Our starting design is a 63-residue minibinder, and the modelling cannot place it reliably anywhere on its target, adenylate cyclase. Every structure and outcome here is computed, and none comes from an experiment.

Target sequence: MSKMLEIEYKSMLTEKEYDQWIQHYQLEPKDFTVQTNIYFDTPDFQLAKKNCGLRIRLLDTYAEYTLKTPEVAGRLETTDTLTMEKVDSYLNQHVLPTSGAVFQKLSELNIDPKLLIETGKLTTKRAEFKVAEGLLAIDQSFGENLHDFELELEVADATVGKIAFEQFLEAHFLPYRPAKNKIQRMIESKD

Starting design: VYDRFFSPKDFFDRFMRFLKILKRRGNGDEEVIRRVESIARRDFPDLTDADRERLEREIEALQ

The predicted pose of the binder on its target:
Amino acid sequence: MSKMLEIEYKSMLTEKEYDQWIQHYQLEPKDFTVQTNIYFDTPDFQLAKKNCGLRIRLLDTYAEYTLKTPEVAGRLETTDTLTMEKVDSYLNQHVLPTSGAVFQKLSELNIDPKLLIETGKLTTKRAEFKVAEGLLAIDQSFGENLHDFELELEVADATVGKIAFEQFLEAHFLPYRPAKNKIQRMIESKD
Amino acid sequence: VYDRFFSPKDFFDRFMRFLKILKRRGNGDEEVIRRVESIARRDFPDLTDADRERLEREIEALQ
Repeated sequence: MSKMLEIEYKSMLTEKEYDQWIQHYQLEPKDFTVQTNIYFDTPDFQLAKKNCGLRIRLLDTYAEYTLKTPEVAGRLETTDTLTMEKVDSYLNQHVLPTSGAVFQKLSELNIDPKLLIETGKLTTKRAEFKVAEGLLAIDQSFGENLHDFELELEVADATVGKIAFEQFLEAHFLPYRPAKNKIQRMIESKD
Repeated sequence: VYDRFFSPKDFFDRFMRFLKILKRRGNGDEEVIRRVESIARRDFPDLTDADRERLEREIEALQ
């Protein structure tokens, strides 16, 4: 279990720009990981209203249960590691953990985990690597009525990070295309 | 009730989907049902008669 401050900047990519990134970094299938993200909220979207996000991310041999909450700079990621056995049990029974760091943080927000339901599921093919400006991720995402491409840059310092991100985009001839969070885009795509 | 991220129709449709998931759980948790009823009264004042009937039917099925 962990709590980590995340400061990241996002821009949407066209498919052509995404392909150019793959060519530029000479990325091959082995450089990508596939992640399945299952998102949760209350029926009246209390987490979305608080600018929070809740997910279970399925990885190869385990899962991560993560709550993102807003901070003055960036977002706090609170994460519990789940065994595949436990996550399968939770998903099959349509329940969420009632212990751990995420549970404690939800309690501080007055969110009853019994009211949490799956709101969406996304599969993301991600290449992630370090660049001078921070940690770069190139994402291709698939969901119900959603298929798009995204660049994410995670930085250590918010005061330098926005300028560095803008300069990074300019240096790579990429226009800035504001990106909502993946879960928000998925929700809006069903309109 | 208008949410910054959702149209009223989208909010209603998602709430109806949530009710069906609760029904499949088979869980008669009184606190969950009470919260569901509160949301239904608060957040959907302008439903058509047909949609209001559907909503009430699904909530009753939880109990």

Each trial alters the best design so far and is judged against it. Compared with the start, does changing the binder's Asp10 to Ala improve predicted binding?

Result: Yes, it improves, and the substitution is kept. The binder now settles on the target, with Ala10, in its first helix, just grazing the target's Asp191. Removing a negative charge near another may relieve repulsion.

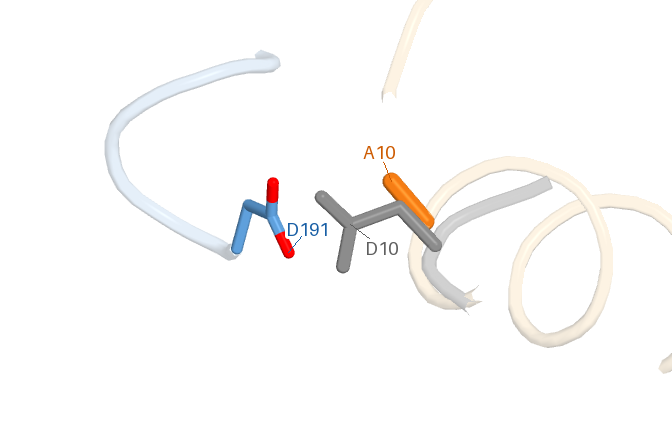
Asp10 to Ala near the target's Asp191, with the old side chain gray, the new one orange and target residues blue. Only one of the repeated predictions is pictured each time, with dashes for its possible hydrogen bonds; the text counts only contacts that most of the models share.

Is Arg25 to Lys helpful or harmful to the modelled complex?

Result: Harmful, so arginine stays. From the first helix, Arg25 hydrogen bonds to the target's backbone at His94, Lys114 and Leu116. Lysine, lacking arginine's broad, forked tip, holds only His94. The lost bonds may matter in this setting, even though the binder's Arg24 also comes to rest against His94.

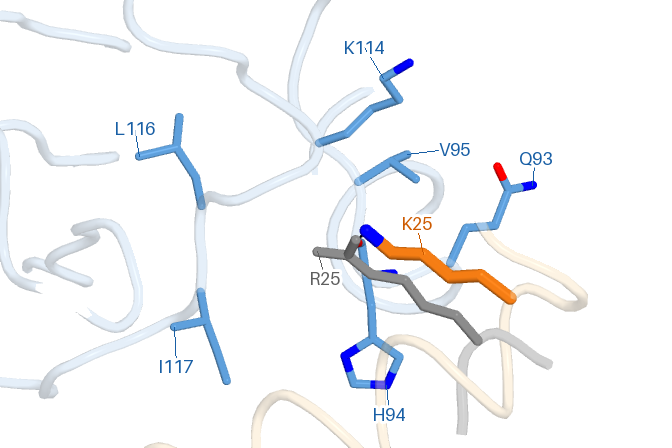
Arg25 to Lys beside the target's His94, Lys114 and Leu116.

Is the Phe15 to Gly variant predicted to bind more strongly?

Result: No, it appears to bind far more weakly and is dropped. Phe15 lies against the target's Pro43, and with glycine the binder has no dependable placement. Glycine removes the ring and favors helices poorly, so both contact and fold may suffer.

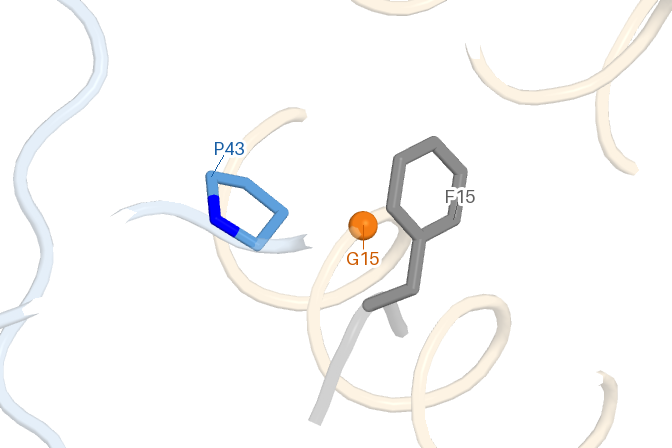
Phe15 to Gly beside the target's Pro43.

Does Arg14 to Val improve predicted binding?

Result: No, it makes it worse, and we discard it. Arg14, in the first helix, hydrogen bonds to the target's backbone at Asp41 and Thr42 and leans on Phe45 and Thr119. Valine touches Phe45 and Ile117 but may be too short to fill this partly polar site. The binder's Arg42 also loses its salt bridge to the target's Asp44.

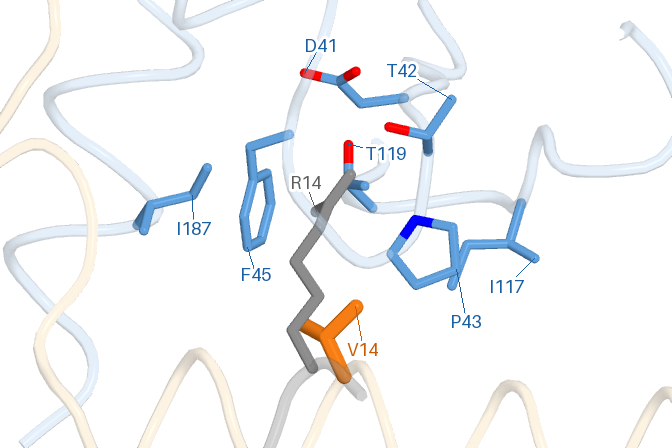
Arg14 to Val among the target's Asp41, Thr42, Phe45, Ile117 and Thr119.

After Arg4 to Phe, Ser7 to Asp, Arg14 to Thr and Arg17 to Pro, how well should this binder bind?

Result: Probably far less well, so none is kept. No reliable arrangement remains. Proline could disrupt the first helix, threonine is much shorter than Arg14, and Asp7 puts negative charge where serine grazed the target's Asp191. Arg4 only brushed the target's Glu188. We cannot single out a cause.

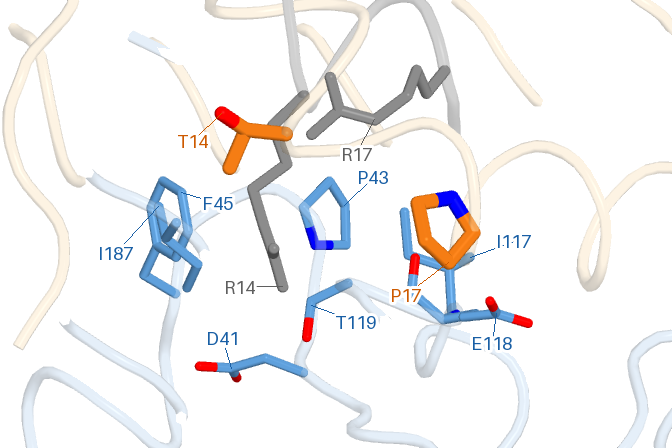
Arg14 to Thr and Arg17 to Pro, laid onto the earlier design's pose near the target's Asp41, Phe45 and Thr119.

Is it correct that a variant with Val1 to Ser, Phe5 to Ile, Phe6 to Leu and Ile21 to Val outperforms the best design so far in predicted binding?

Result: Correct, and all four are carried forward. In the binder's opening loop, Ile5 joins the target's hydrophobic Phe45 and Ile187, Leu6 preserves the contacts phenylalanine made with them, and Ser1 skims Lys49. Val21 keeps the target's His94 but lets go of Ile117, while the binder's Arg14 gains hydrogen bonds. The loop may fit better, but the credit belongs to the group.

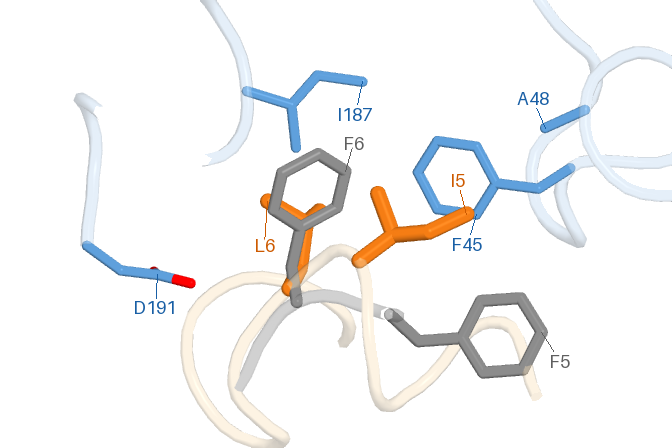
Phe5 to Ile and Phe6 to Leu near the target's Phe45 and Ile187, with the old binder laid onto the new pose.

Against this updated design, does Arg25 to Lys improve predicted binding?

Result: No, it declines sharply, and arginine stays. Here Arg25 hydrogen bonds to the target's backbone at His94 and Lys114 and rests against Val95. With lysine, the binder's position becomes uncertain, suggesting that this particular design relies on that anchor.

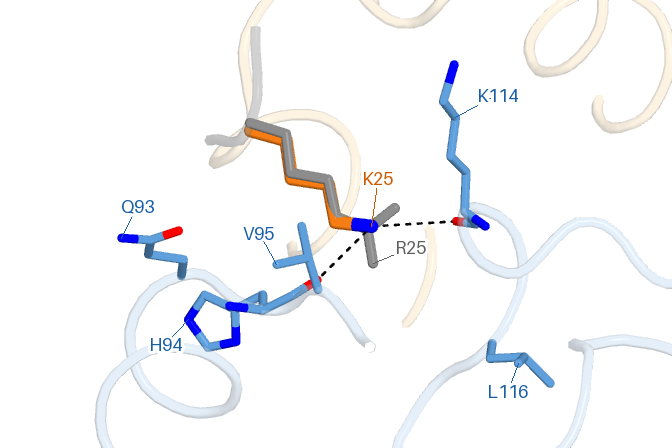
Arg25 to Lys near the target's His94, Val95 and Lys114.

Is Arg14 to His helpful or harmful to the modelled complex?

Result: Helpful, and it is adopted. Arginine's hydrogen bonds to the target's Asp41, Thr42, Pro43, Ile117 and Thr119 give way to a ring nestled against Pro43, Phe45 and Thr119. A flat, polar ring may fill this site better than valine while being less flexible than arginine. More hydrogen bonds do not guarantee a better prediction.

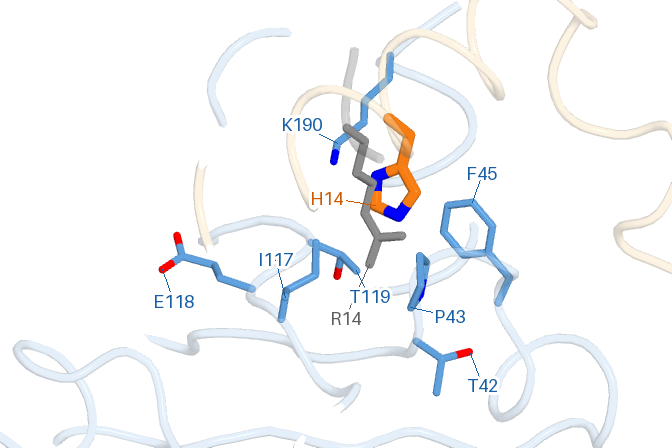
Arg14 to His among the target's Pro43, Phe45 and Thr119.

Is the variant with Ile5 to Arg and Val32 to Ala predicted to bind more strongly?

Result: No, it appears weaker, and both are dropped. Ile5 now sits against the target's Glu188, yet arginine only brushes Glu188 and Gln184, forming no salt bridge. In the second helix, Val32 lies against the target's Lys114, whereas alanine just grazes Leu115. Either loss of close packing could be responsible.

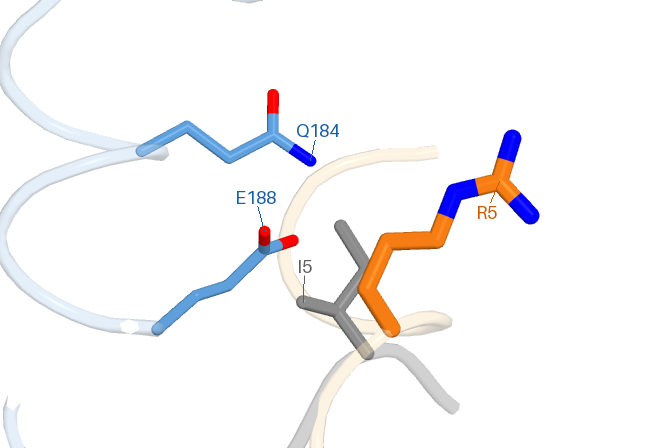
Ile5 to Arg beside the target's Gln184 and Glu188.

Does Val21 to Asn improve predicted binding?

Result: No, it is roughly neutral, so valine stays. In the present design Val21 touches the target's His94 and Ile117, while asparagine makes no lasting contact. These contacts apparently contribute little.

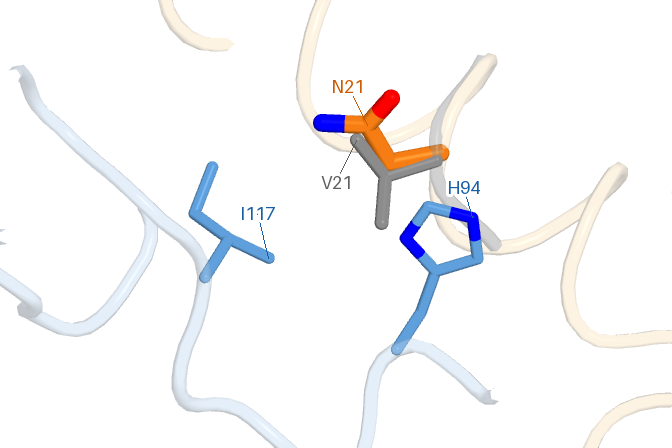
Val21 to Asn near the target's His94 and Ile117.

After Leu6 to Lys and Phe18 to His, how well should this binder bind?

Result: Probably far less well, and neither is kept. Leu6 covers the target's Phe45 and Ile187, and Phe18, in the first helix, covers Pro43, Leu115 and Ile117. With charged or polar replacements facing both greasy patches, the binder finds no convincing position. Either change could account for that.

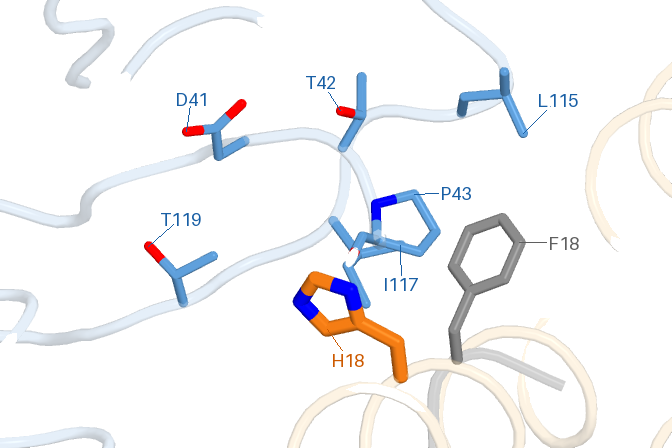
Phe18 to His near the target's Pro43, Leu115 and Ile117.

Is it correct that Leu6 to Arg with Arg42 to Ala outperforms the best design so far in predicted binding?

Result: Incorrect; it underperforms and is set aside. Arg6 abandons the target's Phe45 and Ile187. Ala42, in the second helix, gives up a salt bridge to the target's Asp44, though it also ends an unfavorable approach to Lys49. The lost packing and charge pairing are both plausible causes.

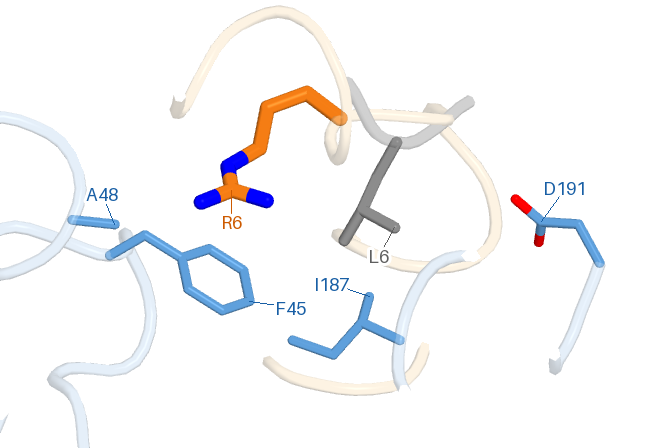
Leu6 to Arg near the target's Phe45 and Ile187.

Compared with the best design so far, does Ser7 to Tyr with Arg35 to Ala improve predicted binding?

Result: No, it declines, and both are discarded. Ser7's backbone hydrogen bond to the target's Asp191 disappears, and the binder's Leu6 leaves Phe45 and Ile187. Ala35 still touches the target's Leu115, as arginine did. The contacts point toward a disturbed opening loop, without clearing Ala35.

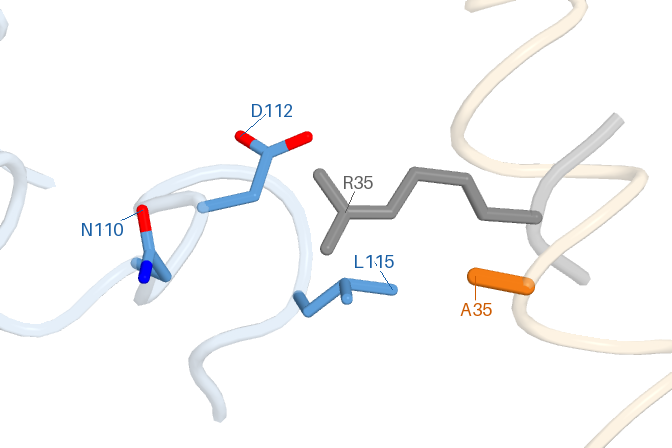
Arg35 to Ala beside the target's Leu115.

Are Phe11 to Arg and Asp13 to Asn together helpful or harmful to the modelled complex?

Result: Helpful, and both are carried forward. Phe11 lay against the target's Asp44 and Phe45, yet neither new side chain in the first helix makes a persistent contact. The binder's Arg24 gains a hydrogen bond to the target's His94. A more positive helix might suit the nearby acidic residues, but the contacts do not clearly explain the gain.

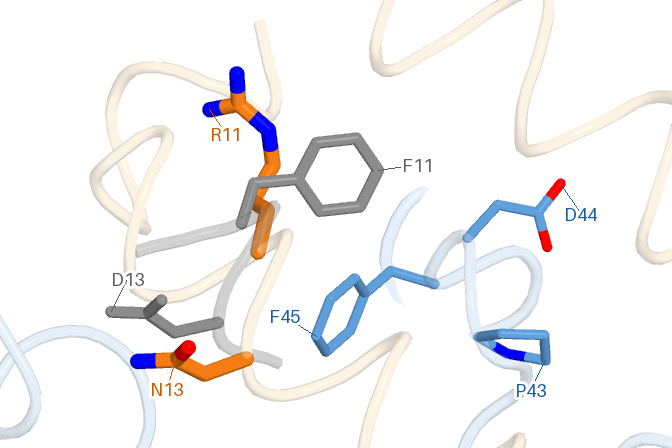
Phe11 to Arg and Asp13 to Asn, with the target's Pro43, Asp44 and Phe45.

Is the variant with Phe18 to Met and Ile39 to Asn predicted to bind more strongly?

Result: No, it appears far weaker and is dropped. The binder no longer docks reliably. Methionine is hydrophobic but lacks the flat ring that Phe18 sets against the target's Pro43, Leu115 and Ile117. Ile39, in the second helix, touched the target's Asp44 and may also support the fold. Their effects cannot be separated.

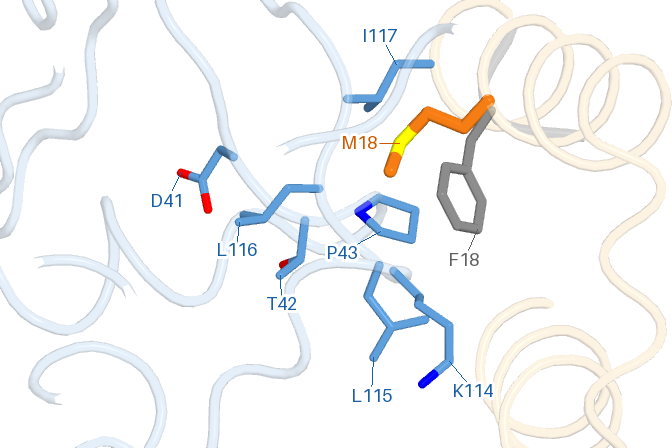
Phe18 to Met, laid onto the earlier design's pose near the target's Pro43, Leu115 and Ile117.

Does Arg25 to Lys with Ser38 to Glu improve predicted binding?

Result: Yes, and both are kept. Lys25 again holds only the target's His94, giving up backbone bonds to Lys114 and Leu116, and Glu38, like the serine before it, stays clear of the target. Far along the chain, the binder's Tyr2 gains a hydrogen bond to the target's Asp41 and settles against Ile183 and Ile187. That may offset the loss, although the contacts do not show how it arises. Lysine alone fared worse in earlier designs, so Glu38 or the intervening substitutions may make the difference.

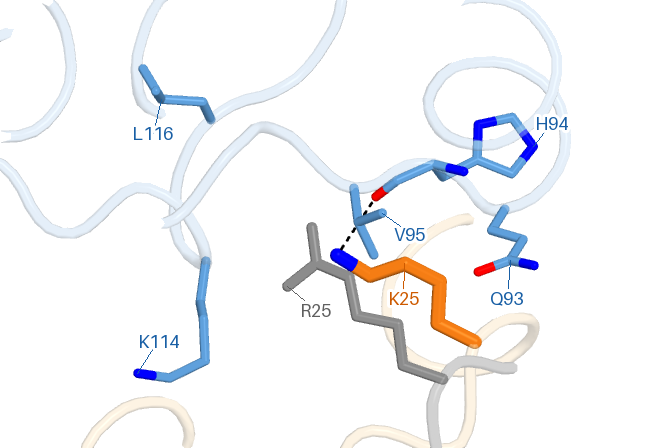
Arg25 to Lys near the target's His94, Lys114 and Leu116.

This variant is the best overall, with a confidently modelled interface and far better predicted binding than the start.

Final design: SYDRILSPKARFNHFMRFLKVLKRKGNGDEEVIRRVEEIARRDFPDLTDADRERLEREIEALQ

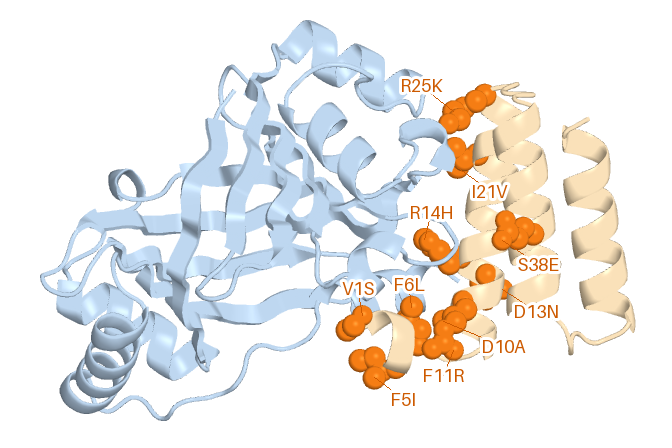
The whole final complex, with the target pale blue, the binder pale orange and side chains that differ from the start as orange spheres.

So what does this target want? The predictions favor hydrophobic cover for its Phe45 and Ile187, supplied by the binder's Leu6 and Tyr2, with Ile5 alongside. They favor rings around the target's Pro43: histidine at binder position 14 and phenylalanine at 15 and 18, the last also reaching Leu115 and Ile117.

Around this core, the final model pairs the binder's Arg35 and Arg42 with the target's Asp44, and its Asp29 with the target's Lys114, though no trial isolates these salt bridges. Binder position 25 suits a long hydrogen bond donor that reaches the target's His94 backbone, with the choice of arginine or lysine depending on the rest of the design. Position 21 tolerates a polar replacement.

The predictions argue against aspartate at binder position 10, valine at 14 and glycine at 15. With less certainty, because these changes came in groups, they also discourage positive charge at 5 or 6, replacing Phe18, and putting proline in the first helix.